# Reading an antibody interface on a DIP1984 family protein, one mutation at a time

Target, a DIP1984 family protein from unclassified Paenibacillus: MKFAEALVNRSDLTRKIAQLKQRLERVVKVQEGEEPPEQPEALLQELERAVNEQTILIRVINRSPMR

Starting antibody Fv, the first template (H: heavy chain, L: light chain, each numbered sequentially): VH: EVQLVESGGGLVQPGGSLRLSCAASGFNVLFEEMHWVRQAPGKGLEWVAATFAVLDSTTYADSVKGRFTISADTSKNTAYLQMNSLRAEDTAVYYCARFPLFGKRAYDYWGQGTLVTVSS VL: DIQMTQSPSSLSASVGDRVTITCRASQSIYKNLAWYQQKPGKAPKLLIYSASSLQSGVPSRFSGSRSGTDFTLTISSLQPEDFATYYCQQSRGRSTFGQGTKVEIK

The two are predicted to dock like this:
């Protein structure tokens, strides 16, 4: 992955992670006995994947000679 | 394999401070609720504090609110309990435990505990 | 906070006995109840979660049940290794525990 591509992908992923956190906060606050708007386990797995991708992108950016 | 290892317990004077650590392996502390539960000598279990690091969420028992701070360092996969203004009634074995909020909703893994003694 | 009233505080039983321990919640907690076993000098161990689900590696002689806000832990045939203190815990709100039940050999 090229350095410029990694910077764009990091920015997009940062927005996705923020959105996923907001959605997860709503699910956590749902009282038991109500259907949450999203499935909480699946949402957490999606957030974990996004955070892991961000870690990879940060390492790519930090190793780039363009720095 | 999931493991939790507490450290940092000891003897401290009233009004003193102590920081407990809970080193985790086999899972990512960022995505699990981490709790501290204490047990005074010869007594039952008492919940103390919880953190859900991915949401920057913390909650505290009323008996420790304002004196204790729970936190996590996700780069070290470690949860902490900073205890300030310690009192004799804080004397207990302190356990860290994992709480899968969207799964079992129960403490499925515990550390071995670390003893905190608050005495003059 | 939700109060958990656990009974009895202690009991004596023989190997092979059927043992029953109860917890009552001060309000509805649905299935958000767990049972733990604790031996002296050791951390608690999860036995039952979600009122009746058996934790992996726990012998099948342990079972949990629910009737409204009343919860029961049953040991169908007590073994020597089952002498311990047992705690219930609710997770509907901020975690609270019953006061414990000490099971002793007769």
């Amino acid at each position: 992955m090229k350095f410029a591509e990694a910077l764009v992908n990091r920015s997009d992923l940062t927005r996705k992670i923020a959105q996923l956190k907001q959605r997860l906060e709503r699910v956590v606050k749902v009282q038991e006995g109500e259907e949450p708007p999203e499935q909480p386990e699946a949402l957490l797995q999606e957030l974990e994947r996004a955070v892991n991708e961000q870690t990879i992108l940060i390492r790519v950016i930090n190793r780039s000679p363009m720095r | 394999e999931v493991q939790l290892v507490e450290s940092g317990g000891g003897l401290v004077q009233p009004g003193g401070s102590l920081r407990l650590s809970c080193a985790a392996s086999g899972f990512n502390v960022l995505f699990e609720e981490m709790h501290w539960v204490r047990q005074a000598p010869g007594k039952g279990l008492e919940w103390v504090a919880a953190t859900f690091a991915v949401l920057d969420s913390t909650t505290y028992a009323d008996s420790v609110k304002g004196r204790f701070t729970i936190s996590a360092d996700t780069s070290k996969n470690t949860a902490y309990l900073q205890m300030n203004s310690l009192r004799a009634e804080d004397t207990a074995v302190y356990y860290c435990a994992r709480f899968p909020l969207f799964g079992k909703r129960a403490y499925d893994y515990w550390g071995q505990g670390t003893l905190v003694t608050v005495s003059s | 906070d939700i109060q958990m009233t656990q009974s009895p505080s202690s009991l004596s039983a023989s190997v092979g006995d059927r043992v029953t321990i109860t917890c009552r919640a001060s309000q509805s907690i649905y299935k958000n109840l767990a049972w733990y076993q604790q031996k002296p000098g050791k951390a608690p161990k999860l036995l039952i979660y979600s009122a009746s689900s058996l934790q992996s590696g726990v012998p099948s002689r342990f079972s949990g049940s629910r009737s409204g806000t009343d919860f029961t832990l049953t040991i169908s045939s007590l073994q020597p290794e089952d002498f311990a203190t047992y705690y219930c815990q609710q997770s509907r709100g901020r975690s609270t525990f019953g006061q414990g039940t000490k099971v002793e050999i007769k």

Every structure and outcome below is computed by a model, and no experiment has tested any of them.

## 1. H:F31W and H:V54I

What happens when H:F31 in CDR-H1 becomes the larger aromatic tryptophan, and H:V54 in CDR-H2 gains one carbon as isoleucine?

Prediction: the double mutant is inferior by the score, so the template stays as it is. The model cannot place the binder reliably on the target before or after the mutations. With no dependable contacts to compare, the loss has no structural explanation here.

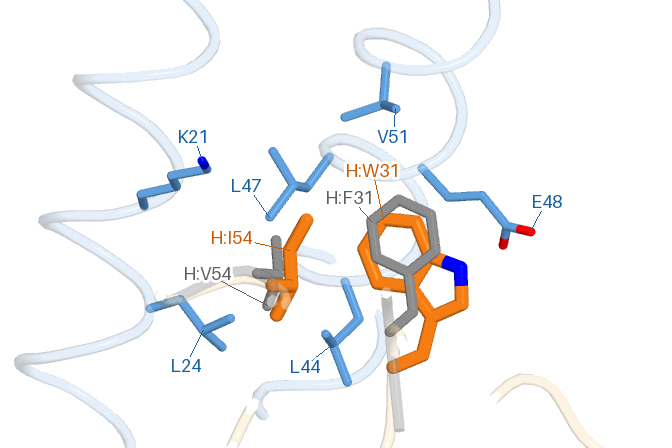
Close-up of H:F31W and H:V54I, with the old side chains gray, the new ones orange, and target residues K21, L24, L44, L47, E48 and V51 blue. Each close-up shows one of several predicted models, with close polar atoms joined by dashes; some don't hold up in repeat predictions, and the text doesn't count them.

## 2. H:F31I, H:V54I and H:L101K

Suppose H:F31 becomes isoleucine instead, H:V54I is tried again, and H:L101 in CDR-H3 becomes a charged lysine. Does this triple mutant do any better than the template?

Prediction: there is no real change, and the template stays. The mutant does have contacts to read: H:I31 lies against target L44 and E48, H:I54 against target L44 and L47, while H:K101 only grazes target V28. The template has no reliable pose for comparison, so these contacts cannot be called gains.

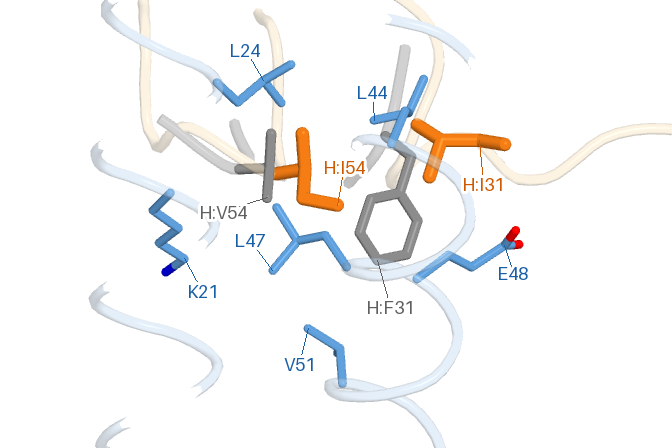
Close-up of H:F31I and H:V54I, with target residues K21, L24, L44, L47, E48 and V51.

## 3. H:F31W and L:N32H

Now H:F31W is paired with a light-chain mutation, L:N32H in CDR-L1, which swaps a small polar side chain for an aromatic ring that is still polar. Is the pair expected to help?

Prediction: it is expected to hurt, and neither mutation is kept. Again the binder has no trustworthy placement in either version, so the contacts cannot say which mutation matters, or why.

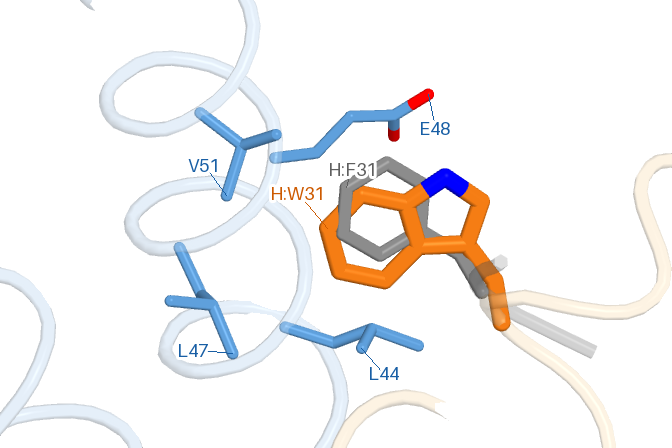
Close-up of H:F31W, with target residues L44, L47, E48 and V51.

## 4. H:E33Q and H:G103P

H:E33Q, in CDR-H1, removes a negative charge but keeps a polar side chain of similar size. H:G103P, in CDR-H3, replaces the most flexible residue with the most rigid. What do they do together?

Prediction: affinity rises, and both mutations enter the template. H:Q33 now sits at the edge of target V28, while H:P103 makes no lasting contact with the target. One possible reason is that a neutral side chain suits the neighborhood of nonpolar V28 better than a charged one. The two mutations are not separated, so neither can claim the gain.

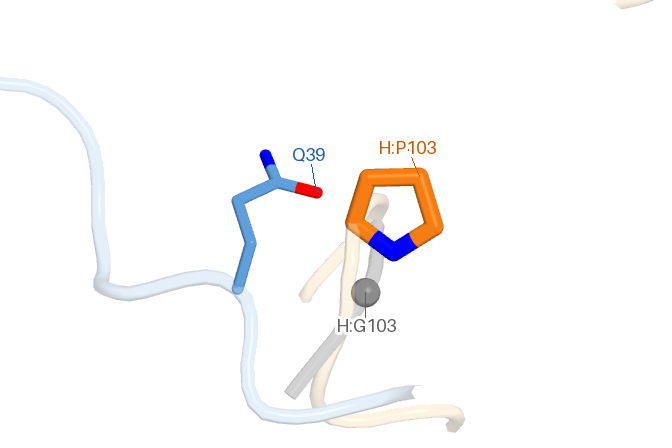
Close-up of H:G103P, with the old binder laid onto the new pose and target residue Q39 drawn.

## 5. H:F31W and H:V54I, on the new template

The pair from the first trial returns, this time on a template that carries H:Q33 and H:P103. Does the different background matter?

Prediction: this time the double mutant is superior by the score, and both mutations are carried forward. H:F31 already packs against target L47, E48 and V51, and H:W31 covers the same three residues. H:V54 gives up its packing on target L47, and the backbone of H:I54 hydrogen-bonds to target K21. Elsewhere, the side chain of H:R105 gains a hydrogen bond to the backbone of target V27, and L:N32 now packs on target Q31. Tryptophan's larger nonpolar surface may suit L47 and V51, though the pair was tested only together.

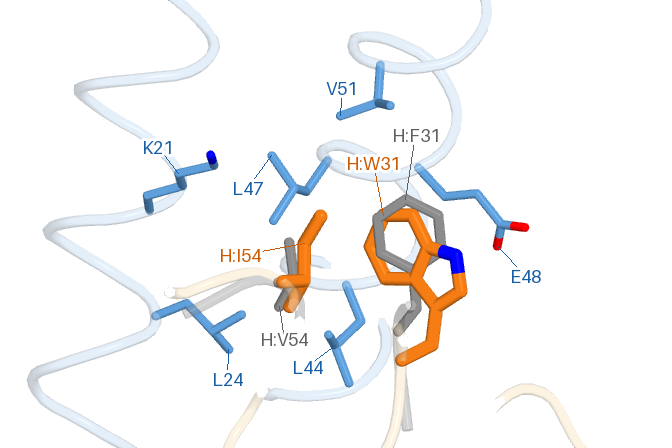
Close-up of H:F31W and H:V54I, with target residues K21, L24, L44, L47, E48 and V51.

## 6. H:F102W, L:Y30N and L:R92I

Three contact residues change at once. H:F102 in CDR-H3 becomes a bulkier aromatic, L:Y30 in CDR-L1 loses its ring, and L:R92 in CDR-L3 loses its charge. How does the mutant fare?

Prediction: affinity is lower, and the template is unchanged. H:F102 packs on target P40, E41 and L44, and H:W102 no longer reaches L44. L:Y30 packs on target E32, G33 and E34, whereas L:N30 only brushes G33 and E34. L:R92 has a salt bridge with target E32 and a backbone-to-backbone hydrogen bond with Q31; L:I92 merely packs on those two. The lost charge pairing may contribute, but three mutations share the result. Contacts from H:R105, L:K31 and L:N32 disappear as well.

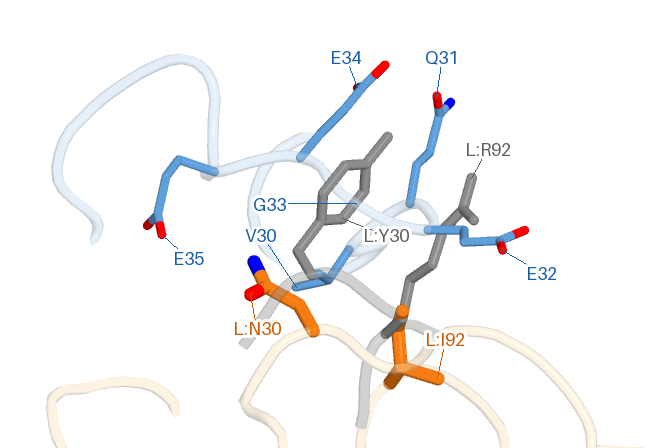
Close-up of L:R92I and L:Y30N, with target residues V30, Q31, E32, G33, E34 and E35.

## 7. L:N32H alone

L:N32 packs on target Q31 in the current template. What if histidine takes its place, with nothing else changed?

Prediction: a loss, so asparagine stays. L:H32 makes no lasting contact with the target. Its neighbors suffer too: L:Y30 no longer packs on target E32, L:K31 loses its salt bridge with target E35, and H:R105 loses its hydrogen bond to the backbone of V27. L:R92 gains packing on E32, which evidently does not compensate. The larger ring may disturb the loop around it.

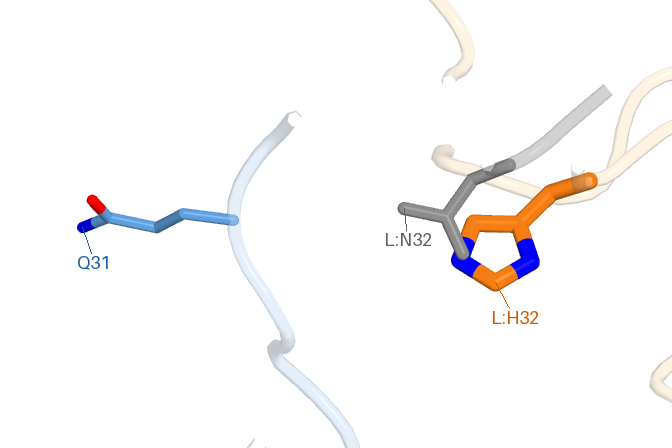
Close-up of L:N32H, with target residue Q31.

## 8. H:E32Q

H:E32 in CDR-H1 sits next to two positions already mutated. Does neutralizing its charge change anything?

Prediction: the score hardly moves, and glutamate stays. Neither H:E32 nor H:Q32 makes a lasting contact with the target, which fits an unchanged result.

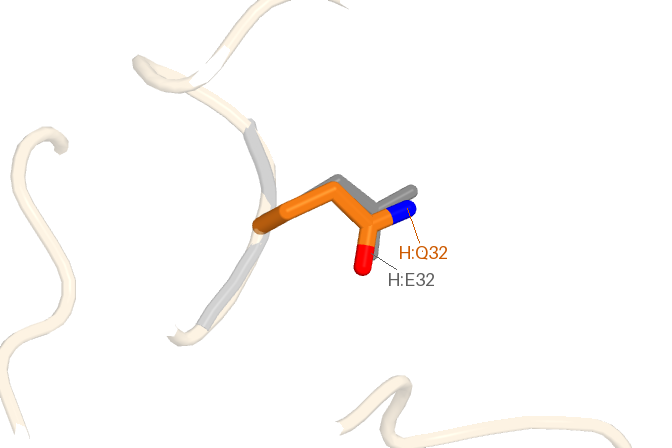
Close-up of H:E32Q, with no target residue close enough to be drawn.

## 9. H:L101V and L:Y30R

H:L101V trims a nonpolar side chain in CDR-H3. L:Y30R puts a positive charge where the target is rich in glutamate. Could the new charge pay for the lost bulk?

Prediction: affinity falls sharply, and neither mutation is kept. In the template, H:L101 packs on target V28 and P40, and L:Y30 on target E32, G33 and E34. The mutant has no reliable pose, so its contacts cannot be read. Losing nonpolar and aromatic surface may cost more than the charge returns, but the two mutations are not separated.

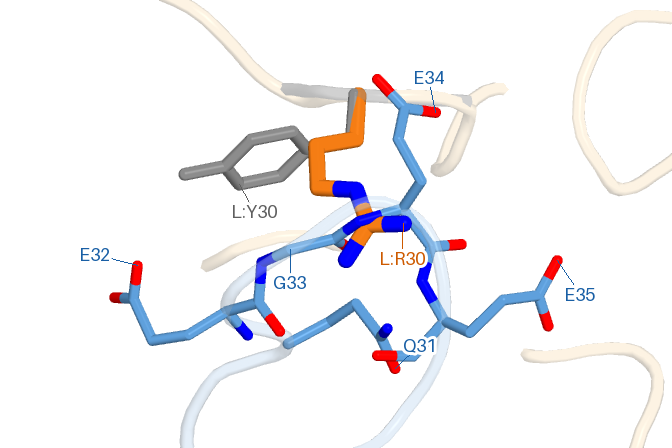
Close-up of L:Y30R, with the variant laid onto the earlier design's pose and target residues Q31, E32, G33, E34 and E35 drawn.

## 10. H:P100A, H:F102Y and L:N32H

L:N32H comes back, now with two CDR-H3 mutations: H:P100A, which removes a rigid residue, and H:F102Y, which adds a hydroxyl to an aromatic ring. Does histidine do better in this company?

Prediction: the triple mutant shows a gain, and all three mutations join the template. H:F102 packs on target P40, E41 and L44; H:Y102 packs on P36 and P40 instead. L:H32 keeps the packing on target Q31 and adds a side-chain hydrogen bond to the backbone of G33. H:T59 now packs on target K29, and the backbone of L:K31 hydrogen-bonds to E34. Position H:100 touches nothing before or after. The new polar contact of L:H32 may help, yet the gain belongs to the set.

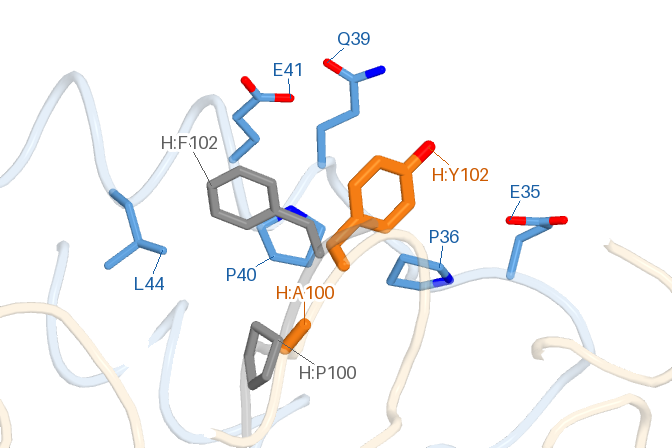
Close-up of H:F102Y and H:P100A, with target residues E35, P36, Q39, P40, E41 and L44.

## 11. H:Q33A and L:H32Y

Can H:Q33 be cut back to alanine while L:H32 becomes a larger aromatic, tyrosine?

Prediction: a large loss, and the template stands. H:Q33 only skims target V28, while L:H32 packs on target Q31 and hydrogen-bonds to the backbone of G33. The mutant cannot be placed with confidence, so nothing shows whether either contact survives, or which mutation does the harm.

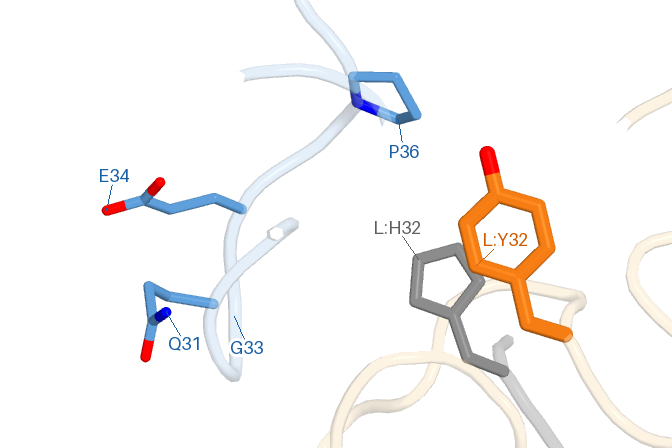
Close-up of L:H32Y, with target residues Q31, G33, E34 and P36.

## 12. H:F52K and H:Y102L

H:F52 in CDR-H2 packs on target L24 and V28, and H:Y102 on target P36 and P40. What if the first becomes lysine and the second leucine?

Prediction: the mutant is far inferior by the score and is dropped. No reliable pose remains. A charged lysine is a poor match for nonpolar L24 and V28, which may explain part of the damage; the share due to H:Y102L is unknown.

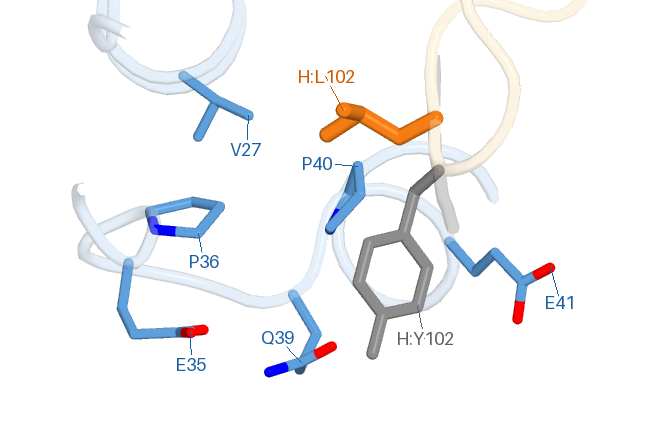
Close-up of H:Y102L, with target residues V27, E35, P36, Q39, P40 and E41.

## 13. H:T59I and L:R92L

H:T59 in CDR-H2 packs on target K29. L:R92 pairs with target E32 and shares a backbone-to-backbone hydrogen bond with Q31. Would nonpolar side chains serve in both places?

Prediction: they are expected to hurt badly, and neither is kept. H:I59 makes no lasting contact, and L:L92 only just meets target V30. The whole pose shifts, and H:R105 loses its contacts with target V27, V28 and Q31. New contacts from L:Y30 to G33 and E35 do not make up for this. Leucine cannot form arginine's salt bridge, a likely part of the cost.

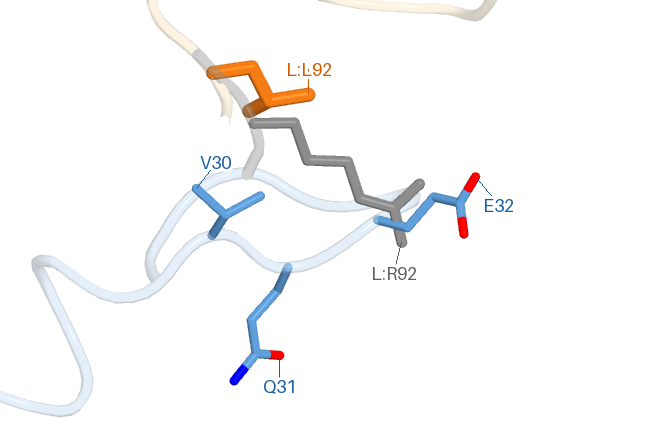
Close-up of L:R92L, with target residues V30, Q31 and E32.

## 14. L:K31S

L:K31 in CDR-L1 makes a salt bridge with target E35, and its backbone hydrogen-bonds to E34. How much is lost if a short, uncharged serine replaces it?

Prediction: a great deal. Affinity is much lower, and lysine stays. The mutant has no dependable pose, but this is a single mutation, so the loss is its own. The missing positive charge opposite E35 is a plausible reason.

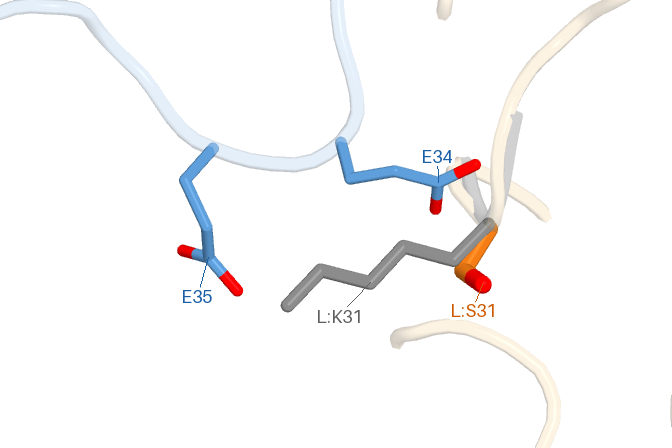
Close-up of L:K31S, with the variant laid onto the earlier design's pose and target residues E34 and E35 drawn.

## 15. H:I54L, H:Y102S and L:R92K

Here H:I54 changes to its isomer leucine, H:Y102 loses its ring to serine, and L:R92 keeps its positive charge as lysine. Are these gentler swaps tolerated?

Prediction: no, the mutant drops far below the template and is set aside. At stake are the backbone hydrogen bond from H:I54 to target K21, the packing of H:Y102 on P36 and P40, and the contacts of L:R92 with Q31 and E32. None can be traced in the mutant, which lacks a reliable pose. Serine's lack of aromatic surface may matter, but the mutations are not separated.

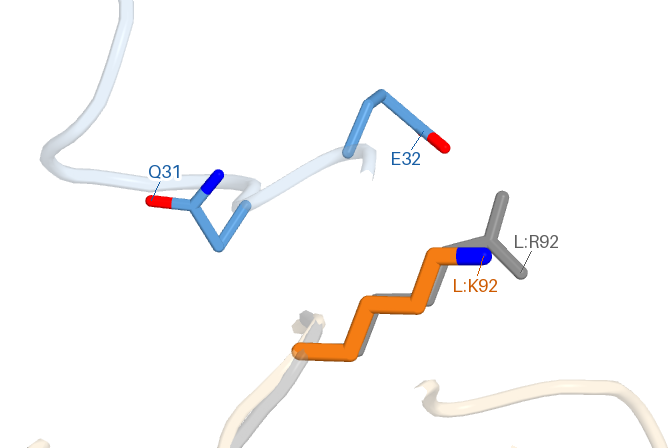
Close-up of L:R92K, with the variant laid onto the earlier design's pose and target residues Q31 and E32 drawn.

## 16. H:R105L

The side chain of H:R105 in CDR-H3 hydrogen-bonds to the backbone of target V27 and V28 and packs on Q31. Is it wise to give that up for leucine?

Prediction: affinity is higher, and H:R105L enters the template. H:L105 keeps only the packing on target Q31. Around it, H:W31 adds packing on L44, H:Y102 on E35 and L:H32 on E34, while H:T59 loses K29 and L:K31 loses its salt bridge with E35. A nonpolar side chain sheds water more cheaply than a charged one, which may outweigh the lost hydrogen bonds.

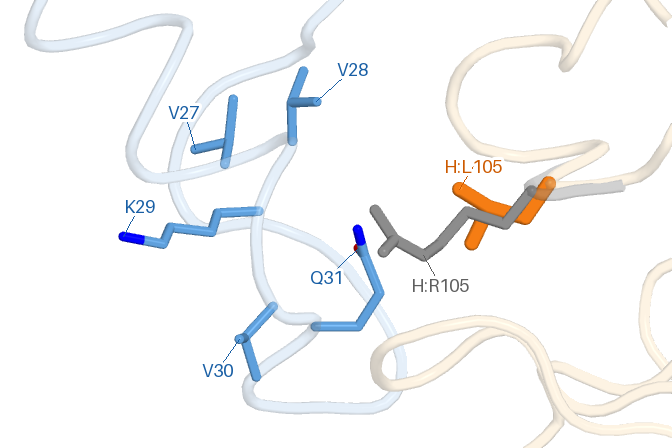
Close-up of H:R105L, with target residues V27, V28, K29, V30 and Q31.

## 17. L:K31S, L:G93T and L:S95P

L:K31S is tried once more, with two CDR-L3 mutations, L:G93T and L:S95P. Does serine cost as much on this template?

Prediction: the score is essentially level, and the template is kept. L:S31 retains the backbone hydrogen bond to target E34 and adds one from its side chain. L:T93 just reaches target V30, and L:P95 touches nothing. Lysine's salt bridge with E35 was already gone from this template, which may be why losing the charge matters less.

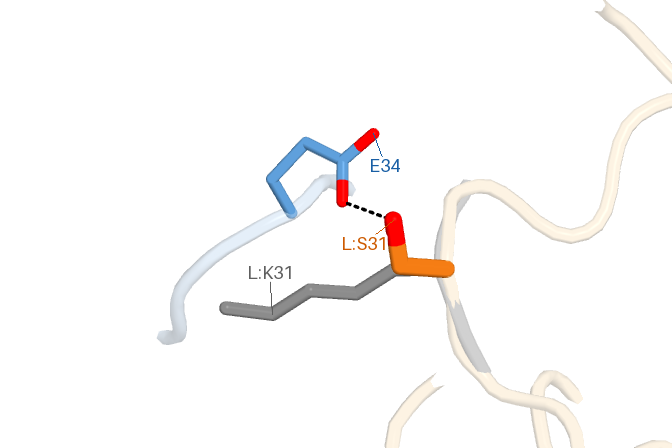
Close-up of L:K31S, with target residue E34.

## The best design overall

The best design is the template from trial 16, predicted to be far superior to the start, with a moderately confident interface. It carries H:F31W, H:E33Q, H:V54I, H:P100A, H:F102Y, H:G103P, H:R105L and L:N32H.

Final design: VH: EVQLVESGGGLVQPGGSLRLSCAASGFNVLWEQMHWVRQAPGKGLEWVAATFAILDSTTYADSVKGRFTISADTSKNTAYLQMNSLRAEDTAVYYCARFALYPKLAYDYWGQGTLVTVSS VL: DIQMTQSPSSLSASVGDRVTITCRASQSIYKHLAWYQQKPGKAPKLLIYSASSLQSGVPSRFSGSRSGTDFTLTISSLQPEDFATYYCQQSRGRSTFGQGTKVEIK

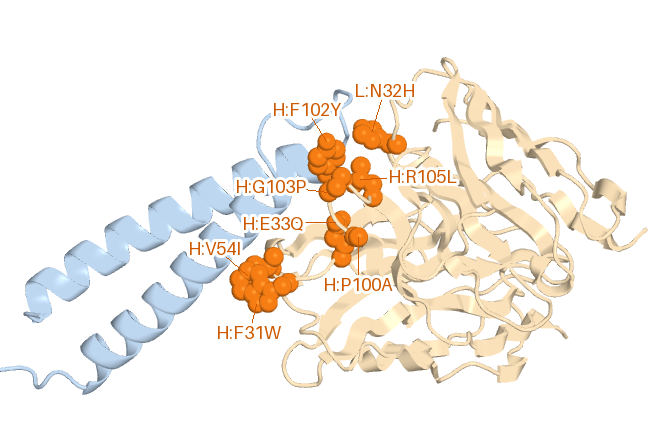
The whole final complex, with the target pale blue, the binder pale orange, and the side chains that differ from the start shown as orange spheres.

## What this target wants from a binder

The predictions favor a heavy chain that offers nonpolar and aromatic surface to the target's two helices. H:W31 covers L44, L47, E48 and V51; H:F52 meets L24 and V28; H:L101 meets V28, P40 and L44. Lysine at H:52 and valine at H:101 each appear only in mutants that lose heavily, always with a partner mutation. At H:102, tyrosine beside E35, P36 and P40 is favored, while tryptophan, leucine and serine all appear in losing combinations. At H:105, leucine beats arginine in a clean single test.

The light chain faces the loop from Q31 to E35, which is polar and acidic. Here the predictions favor tyrosine at L:30 and arginine at L:92, whose replacements all lose, though never alone. Histidine at L:32 loses by itself but belongs to a later winning set, so its value depends on its surroundings. Lysine at L:31 matters greatly while it pairs with E35, and seems replaceable once that salt bridge is gone.

What to avoid, then, is charge against the nonpolar helix faces, loss of aromatic surface at H:102 and L:30, and the assumption that a mutation's effect will carry over from one template to the next.